Student: The target is the small acid-soluble spore protein Tlp from Alkalicoccobacillus: MANPDNRTDNAQKIKEIINHTEQKINETEHFIAAHGDEMDDHDKQDITDKNKRRETSINSLRHEIEDES
The starting antibody Fv is: VH: QVQLVQSGAEVKETGESLNISCKVSGNSLKDDVISWVRQMPGNGLEWMGRIVPENSVTNYRPSFQGHVTISADKSTSTAYLQWRSLKASDTAMYYCARGILIETKRRIIYGPILIWGQGTMVTVSS VL: EIVMTQSPLTLPVTPGAPASISCRSSQSLVDIYGMTFLDWYLQKPGQSPQLLIYLVSSRYSGVPDRFSGSGSGTDFTLKISRVEAEDVGVYYCMQNGNLPDFGQGTRLEIK

Modelled complex:
């Protein structure tokens, strides 16, 4: 039987990872908005592609929290 | 809210070793750049060095090269600033701070320092 | 190493008045890709520093719009359109293009 404290601890850890990853998306989106005109299109695409992977990871983590609640 | 939580204040003597820590909320330091900044009593901010925990690449201001060691442990999401032998001139407030590493196929950009720890006061008596 | 020189070092301001802080670098901060890595920080009394402006003129999230940054090359300016009591502290510019360098700081005071 899982320890009740472990279940709460896991959910909090997952929320922190989601928050951290959301901050990275926001930080890089603001960076592109501030200076995208100065950036090569391939660099912008690379950053955008990485943010798509971050969004996928966030969605997976949110489903994991739902199963544990 | 991503937070950086530093270890507590230290009172040490000249010649002692010290390791202070900076824990970043979340499970991974992926795409993070962790910097250490010194502020001597009554003085301004002084960038000491940084680490990219993902690949352990470190850069030091030359005046700190060889005097301090910056390291990180991804499994605990913690960065470290270490001295092998403290000097009285090491008395200062030490901040860790986080920025994002922006890496594309053709370049690496160290993003601005966004989030700061609360600071660790280190007092070194001779 | 890039020397970052701020002026003035102490800036007394009447509440509600504008303030302007200059930062000059010993060499151009424009990198080979055309980006300028100049950031501004505020350290309020007893607090950790906080980011105000990055990349010369971009306000960080939550920073009031009375703060603005401008400049190019080696000359940069932080402006506060109307100084409030909570703006008291030490303002630092920092170049972030190679190994970062802070300016020596400008202490903003209410007179």
């Amino acid at each position: 039987m899982a320890n009740p404290d472990n279940r709460t601890d896991n959910a909090q850890k997952i929320k922190e990872i989601i928050n951290h990853t959301e901050q990275k998306i926001n930080e890089t989106e603001h960076f592109i908005a501030a200076h995208g005109d100065e950036m090569d299109d391939h660099d912008k695409q690379d950053i955008t592609d990485k943010n798509k992977r971050r969004e996928t990871s966030i969605n997976s983590l949110r489903h994991e929290i739902e199963d544990e609640s | 809210q991503v937070q950086l939580v530093q270890s507590g204040a230290e009172v040490k003597e000249t010649g002692e070793s010290l390791n202070i820590s900076c824990k970043v909320s979340g499970n991974s330091l992926k795409d993070d750049v962790i910097s250490w900044v010194r502020q001597m009593p009554g003085n301004g901010l002084e960038w000491m060095g940084r680490i990219v925990p993902e690949n352990s690449v470190t850069n030091y201001r030359p005046s700190f090269q060889g005097h301090v060691t910056i390291s990180a442990d991804k499994s605990t999401s913690t960065a470290y600033l270490q001295w092998r032998s403290l000097k009285a001139s090491d008395t200062a407030m030490y901040y860790c701070a986080r920025g994002i590493l922006i890496e594309t196929k053709r370049r690496i950009i160290y993003g601005p320092i966004l989030i700061w720890g609360q600071g660790t006061m280190v007092t070194v008596s001779s | 190493e890039i020397v970052m020189t701020q002026s003035p070092l102490t800036l007394p301001v009447t509440p509600g008045a504008p303030a302007s802080i200059s930062c000059r670098s010993s060499q151009s901060l424009v990198d080979i890709y055309g980006m300028t890595f100049l950031d501004w920080y505020l350290q309020k009394p007893g607090q950790s520093p906080q980011l105000l402006i990055y990349l010369v003129s971009s306000r960080y999230s939550g920073v009031p719009d009375r703060f603005s940054g401008s400049g190019s090359g080696t000359d940069f300016t932080l402006k506060i359109s109307r100084v409030e009591a909570e703006d008291v502290g030490v303002y630092y510019c920092m170049q972030n293009g190679n190994l970062p360098d802070f300016g020596q700081g400008t202490r903003l005071e209410i007179k």
How does it sit?

Tutor: All structures and effects here are predictions, with no measured binding behind them. Numbering is sequential along each chain, and residues without VH or VL belong to the target. CDR-H1 lies near His20, Lys24, Lys50 and Arg54. CDR-H3 reaches from Glu27 across Phe31 and Ile47 to the acidic Asp40, Asp43 and Asp46. VL meets Phe31 and His35. Each trial is compared with the reference, the best design so far.

Student: The first trial pairs VH Arg106Gly with VL Gly34Pro. The arginine touches Asp40 and salt-bridges Asp43; the glycine grazes Glu38. Is predicted binding preserved, improved or reduced?

Tutor: Reduced, with no reliable pose. Losing the charge pair or stiffening CDR-L1 could be responsible.

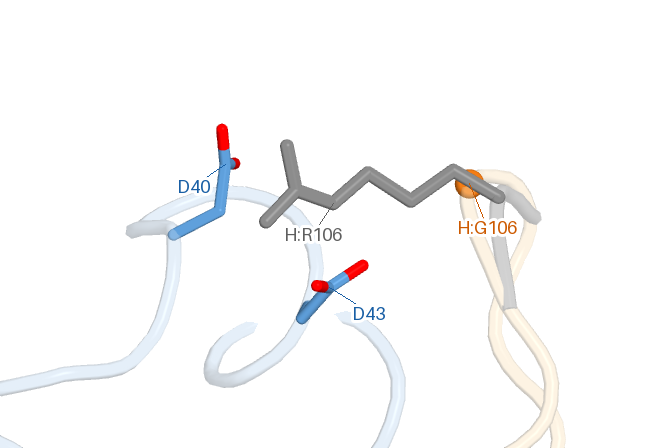
VH Arg106Gly near Asp40 and Asp43, with the old side chain gray, the new one orange and target residues blue. Throughout, dashed lines are the polar contacts of just the one model drawn; a bond that most other predictions lack is treated as absent in the text.

Student: VH Thr104 hydrogen-bonds to Asp43 and touches Asp46 and Ile47. Can Thr104Tyr be regarded as beneficial?

Tutor: No, it is predicted to be detrimental. The pose becomes uncertain, perhaps because a ring overfills threonine's space.

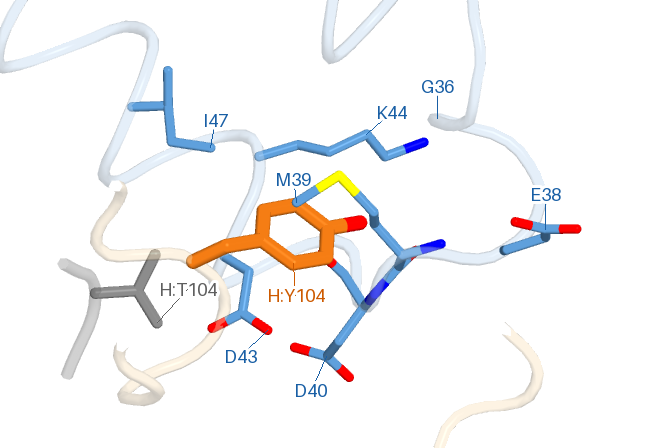
VH Thr104Tyr overlaid on the reference pose, near Asp40, Asp43 and Ile47.

Student: VH Gly26 brushes Glu16, Ile17 and His20, while VH Asp31 salt-bridges Lys50 and Arg54. Is Gly26Met with Asp31Tyr a gain-of-binding variant?

Tutor: No, it loses predicted binding and has no dependable pose. Tyrosine cannot replace those salt bridges, though the methionine may also hurt.

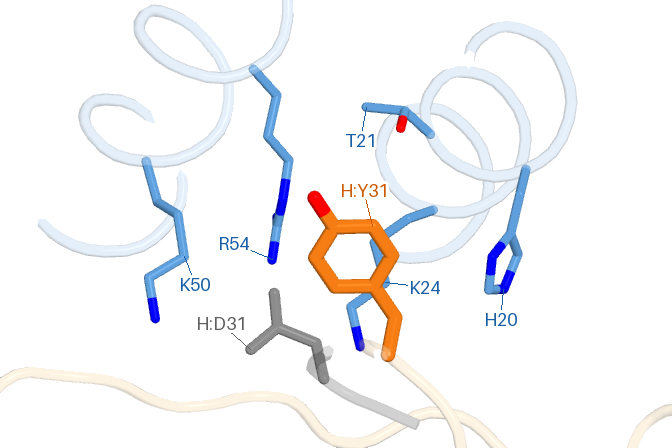
VH Asp31Tyr near Lys24, Lys50 and Arg54.

Student: VH Ile109, in CDR-H3, rests against Phe31. Does Ile109Phe, together with VH Gly26Ser, strengthen the hold?

Tutor: Yes, modelled binding strengthens, and this becomes the reference. The serine hydrogen-bonds to His20, replacing a backbone bond from VH Ser25. The larger phenylalanine spans Phe31, Met39 and Asp43. Either could explain the gain.

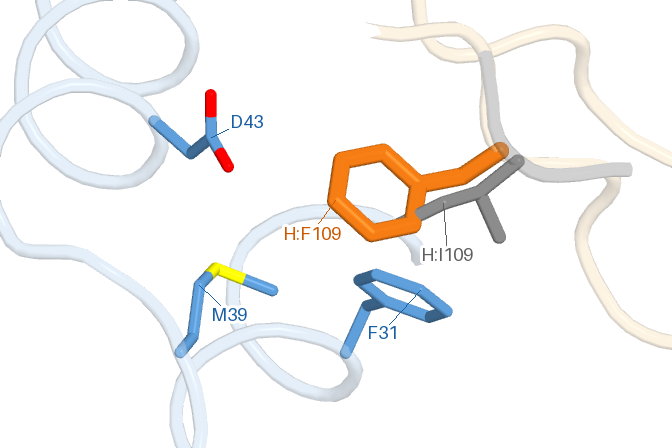
VH Ile109Phe with Phe31, Met39 and Asp43.

Student: What verdict would you give VH Ser26Gly with VH Phe109Leu, changing those same contacts?

Tutor: Very unfavourable; predicted binding falls sharply. Glycine gives up the serine's bond, and leucine reaches only Phe31, so a nonpolar side chain alone may not suffice there.

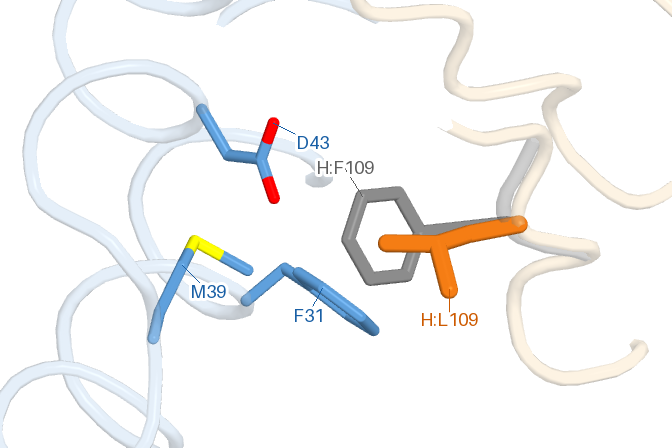
VH Phe109Leu with Phe31, Met39 and Asp43.

Student: Back at the threonine bonded to Asp43, is binding preserved, improved or reduced by VH Thr104His?

Tutor: Greatly reduced in the prediction, with no trustworthy pose. Histidine and tyrosine can both hydrogen-bond, so their size or shape is the likelier problem.

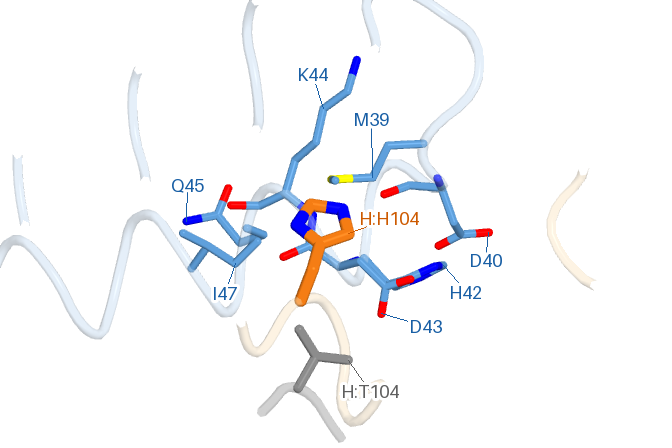
VH Thr104His overlaid on the reference pose, near Asp40, Asp43 and Ile47.

Student: VH Ser26 bonds to His20, and VH Arg107 only skims Asp43. Is Ser26Val with Arg107Gly beneficial?

Tutor: No, it is predicted to be highly detrimental, and the pose is unresolved. Valine lacks the hydroxyl, and glycine might loosen CDR-H3.

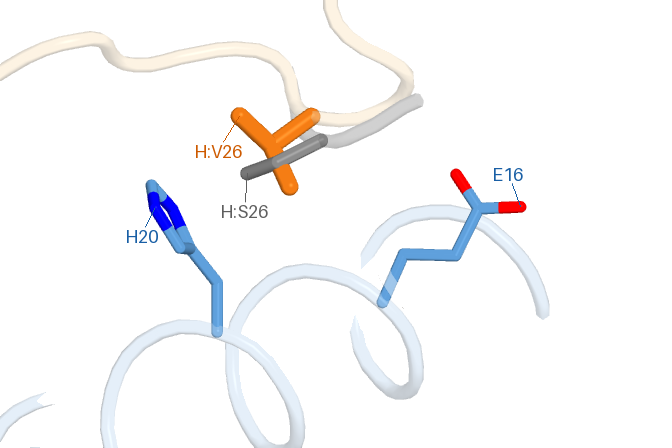
VH Ser26Val near Glu16 and His20.

Student: VL Tyr33, in CDR-L1, hardly reaches Glu38. Should Tyr33Val be considered a gain-of-binding variant?

Tutor: No, it loses much of its predicted binding and has no reliable pose. So faint a contact doesn't explain that; the tyrosine might support the loop's shape.

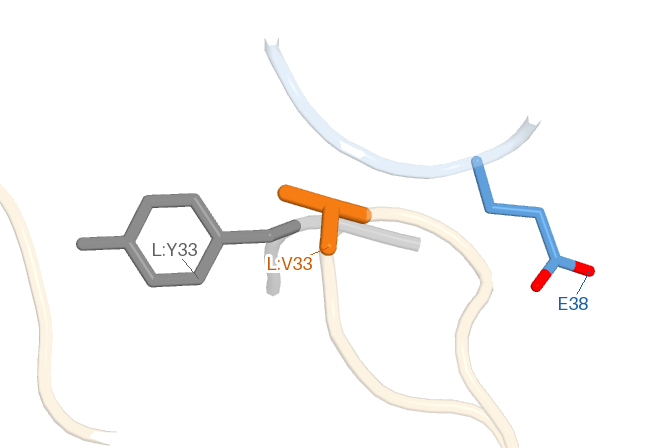
VL Tyr33Val near Glu38.

Student: VH Ile102 nestles against Thr28, Phe31 and Ile47, and VL Ser58 grazes Ala34. Do Ile102Tyr and Ser58Pro strengthen the hold?

Tutor: No, modelled binding gets much weaker. Tyrosine keeps those neighbours and proline meets Ala34 and His35, but VH Arg98 loses its salt bridge to Glu27. Either substitution may shift the fit.

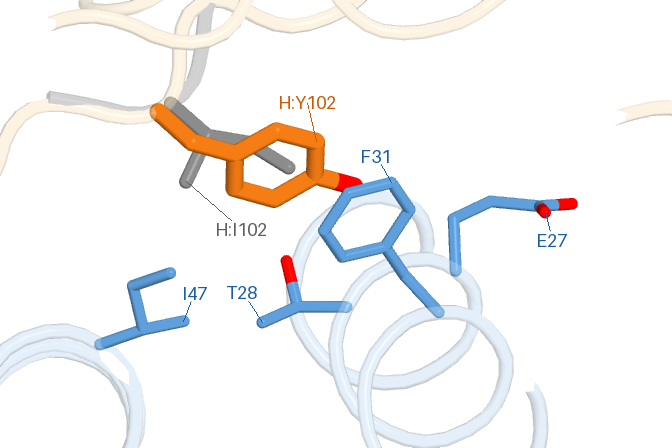
VH Ile102Tyr among Glu27, Thr28, Phe31 and Ile47.

Student: What is the verdict on VH Ser26Gly, at the His20 contact, with VL Val30Leu, where valine makes no steady contact?

Tutor: Unfavourable; predicted binding goes down. The leucine makes no steady contact either, so the lost serine bond is the likelier cause, though it isn't isolated.

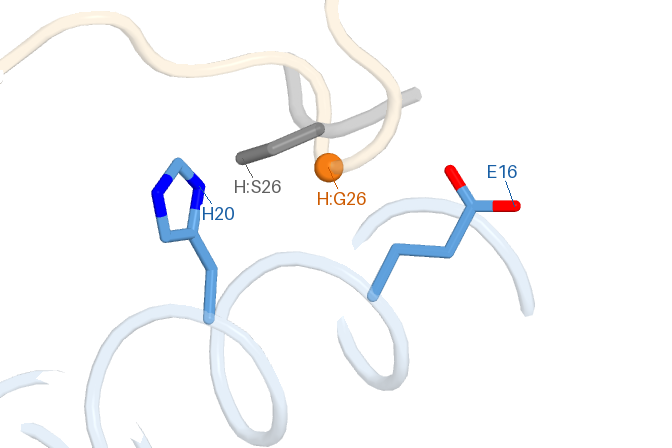
VH Ser26Gly near Glu16 and His20.

Student: VH Lys105 holds Asp46 through a backbone hydrogen bond and a salt bridge. Does Lys105Asn preserve, improve or reduce binding?

Tutor: It reduces predicted binding. Asparagine keeps the backbone bond and adds another hydrogen bond, which suggests that a neutral partner cannot replace the charge here.

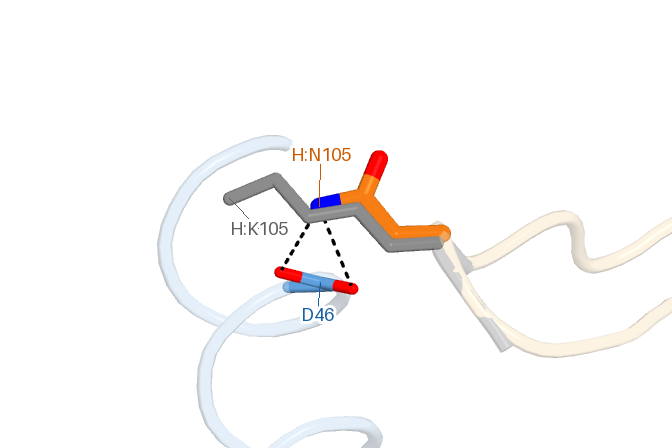
VH Lys105Asn beside Asp46.

Student: VH Arg98, at the base of CDR-H3, salt-bridges Glu27. Can Arg98Asn be regarded as beneficial?

Tutor: No, it is computed to be detrimental. The short, neutral asparagine merely brushes His20. VH Asp32 regains a salt bridge to Lys24, apparently without compensating.

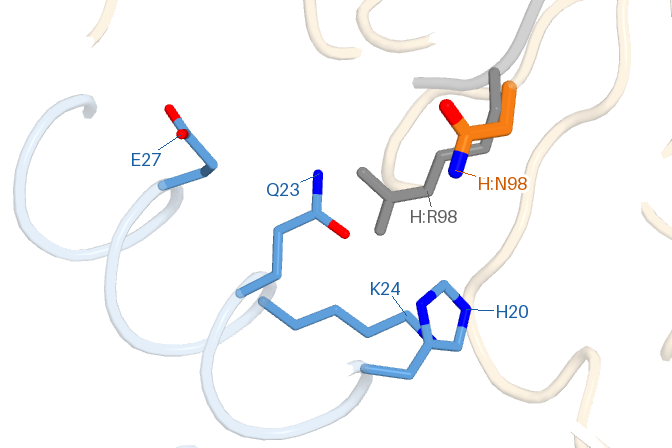
VH Arg98Asn near His20, Lys24 and Glu27.

Student: VH Lys30 bonds to Lys24 through its backbone. Does Lys30Ser gain binding when combined with VH Thr104His at the Asp43 contact?

Tutor: No, the predicted loss is large and the pose uncertain. The histidine does similar harm alone, so we learn little about the serine.

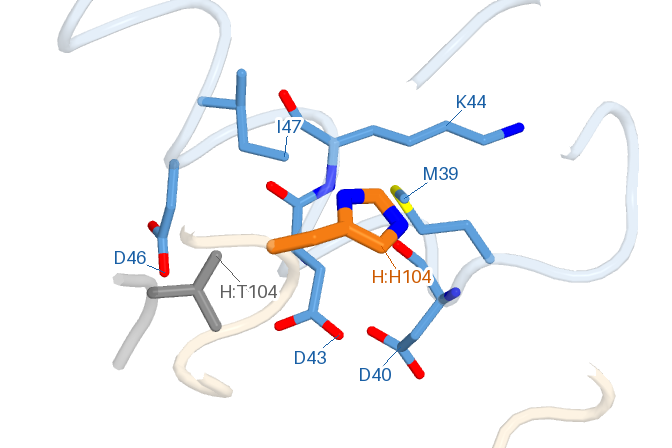
VH Thr104His overlaid on the reference pose, near Asp43, Asp46 and Ile47.

Student: Do VH Ser26Asn, at His20, and VH Ile102Met, against Thr28, Phe31 and Ile47, strengthen the hold?

Tutor: No, modelled binding gets weaker. Asparagine bonds to Glu16 instead of His20, and methionine loses Ile47. Either change could matter.

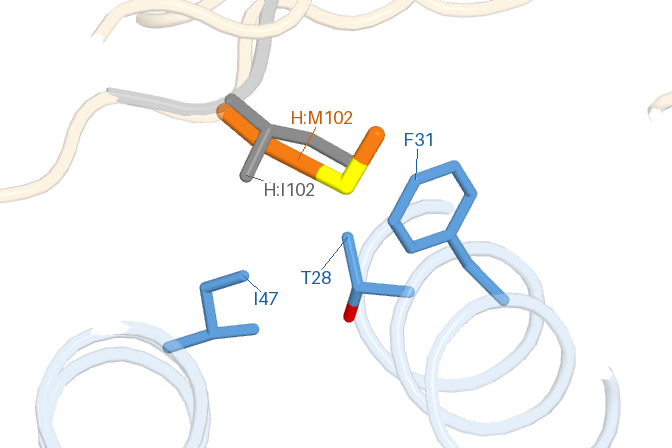
VH Ile102Met with Thr28, Phe31 and Ile47.

Student: VH Arg106 now salt-bridges both Asp40 and Asp43. What is the verdict on Arg106His with VH Ser26Gly, at the His20 contact?

Tutor: Very unfavourable; predicted binding drops steeply, leaving no dependable pose. Shorter, mostly neutral histidine probably cannot bridge both aspartates, but the serine's bond is gone too.

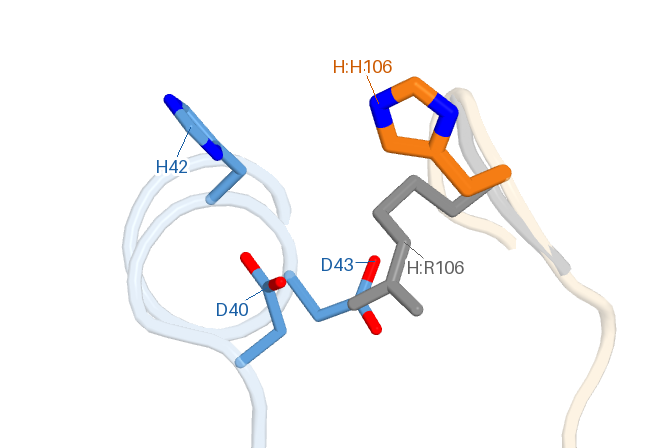
VH Arg106His near Asp40, His42 and Asp43.

Student: VH Lys30Thr, at the backbone bond to Lys24, comes with VH Val57Asn, a CDR-H2 position without steady contact. Is binding preserved, improved or reduced?

Tutor: Improved in the prediction, making this the reference. Threonine keeps the backbone bond, and asparagine has no steady contact, so contacts explain little. Removing a positive charge near Lys50 may help, but neither substitution is tested alone.

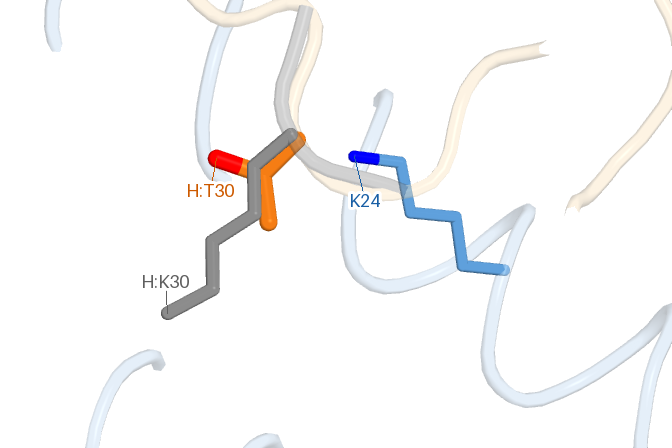
VH Lys30Thr beside Lys24.

Student: VL Leu55, in CDR-L2, touches Phe31, Ala34 and His35. Is Leu55Thr beneficial?

Tutor: Yes, it is predicted to be beneficial and is carried forward. Threonine keeps Ala34 and His35 but leaves Phe31, while VL Thr36 gains a backbone bond to Glu38. The smaller side chain may let VL settle more comfortably.

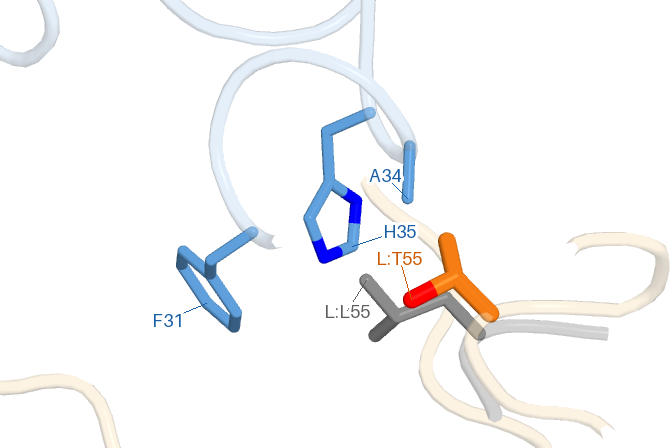
VL Leu55Thr with Phe31, Ala34 and His35.

Student: Which design is best overall?

Tutor: The one carrying VH Gly26Ser, Lys30Thr, Val57Asn and Ile109Phe, plus VL Leu55Thr. Its predicted binding is far better than the start's, and its interface is modelled with confidence: VH: QVQLVQSGAEVKETGESLNISCKVSSNSLTDDVISWVRQMPGNGLEWMGRIVPENSNTNYRPSFQGHVTISADKSTSTAYLQWRSLKASDTAMYYCARGILIETKRRIFYGPILIWGQGTMVTVSS VL: EIVMTQSPLTLPVTPGAPASISCRSSQSLVDIYGMTFLDWYLQKPGQSPQLLIYTVSSRYSGVPDRFSGSGSGTDFTLKISRVEAEDVGVYYCMQNGNLPDFGQGTRLEIK

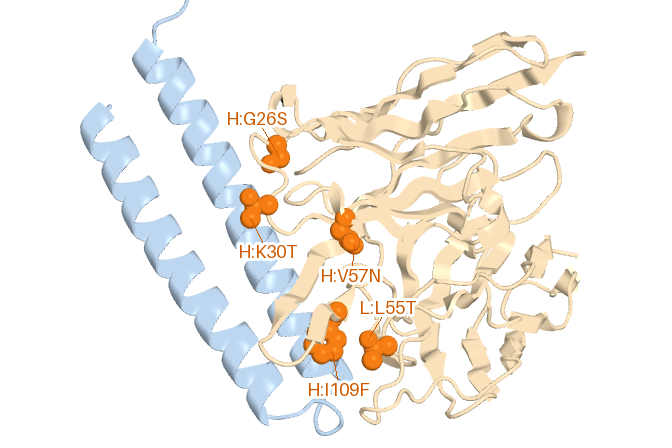
The final complex, with the target pale blue, the binder pale orange and side chains that differ from the start as orange spheres.

Student: So what does this target want?

Tutor: The predictions favour positive charges in CDR-H3: VH Arg98 for Glu27, VH Lys105 for Asp46 and, less directly shown, VH Arg106 for Asp40 and Asp43. Between them they favour compact VH Thr104 at Asp43. Small VL Thr55 suits Ala34 and His35.

Paired substitutions give softer support to branched VH Ile102 and aromatic VH Phe109 around Phe31, the hydroxyl of VH Ser26 at His20, acidic VH Asp31 facing Lys50 and Arg54, and neutral VH Thr30 nearby.

The predictions argue against rings at VH position 104, neutralising those salt bridges, and swapping VL Tyr33 for valine, however little it seems to touch.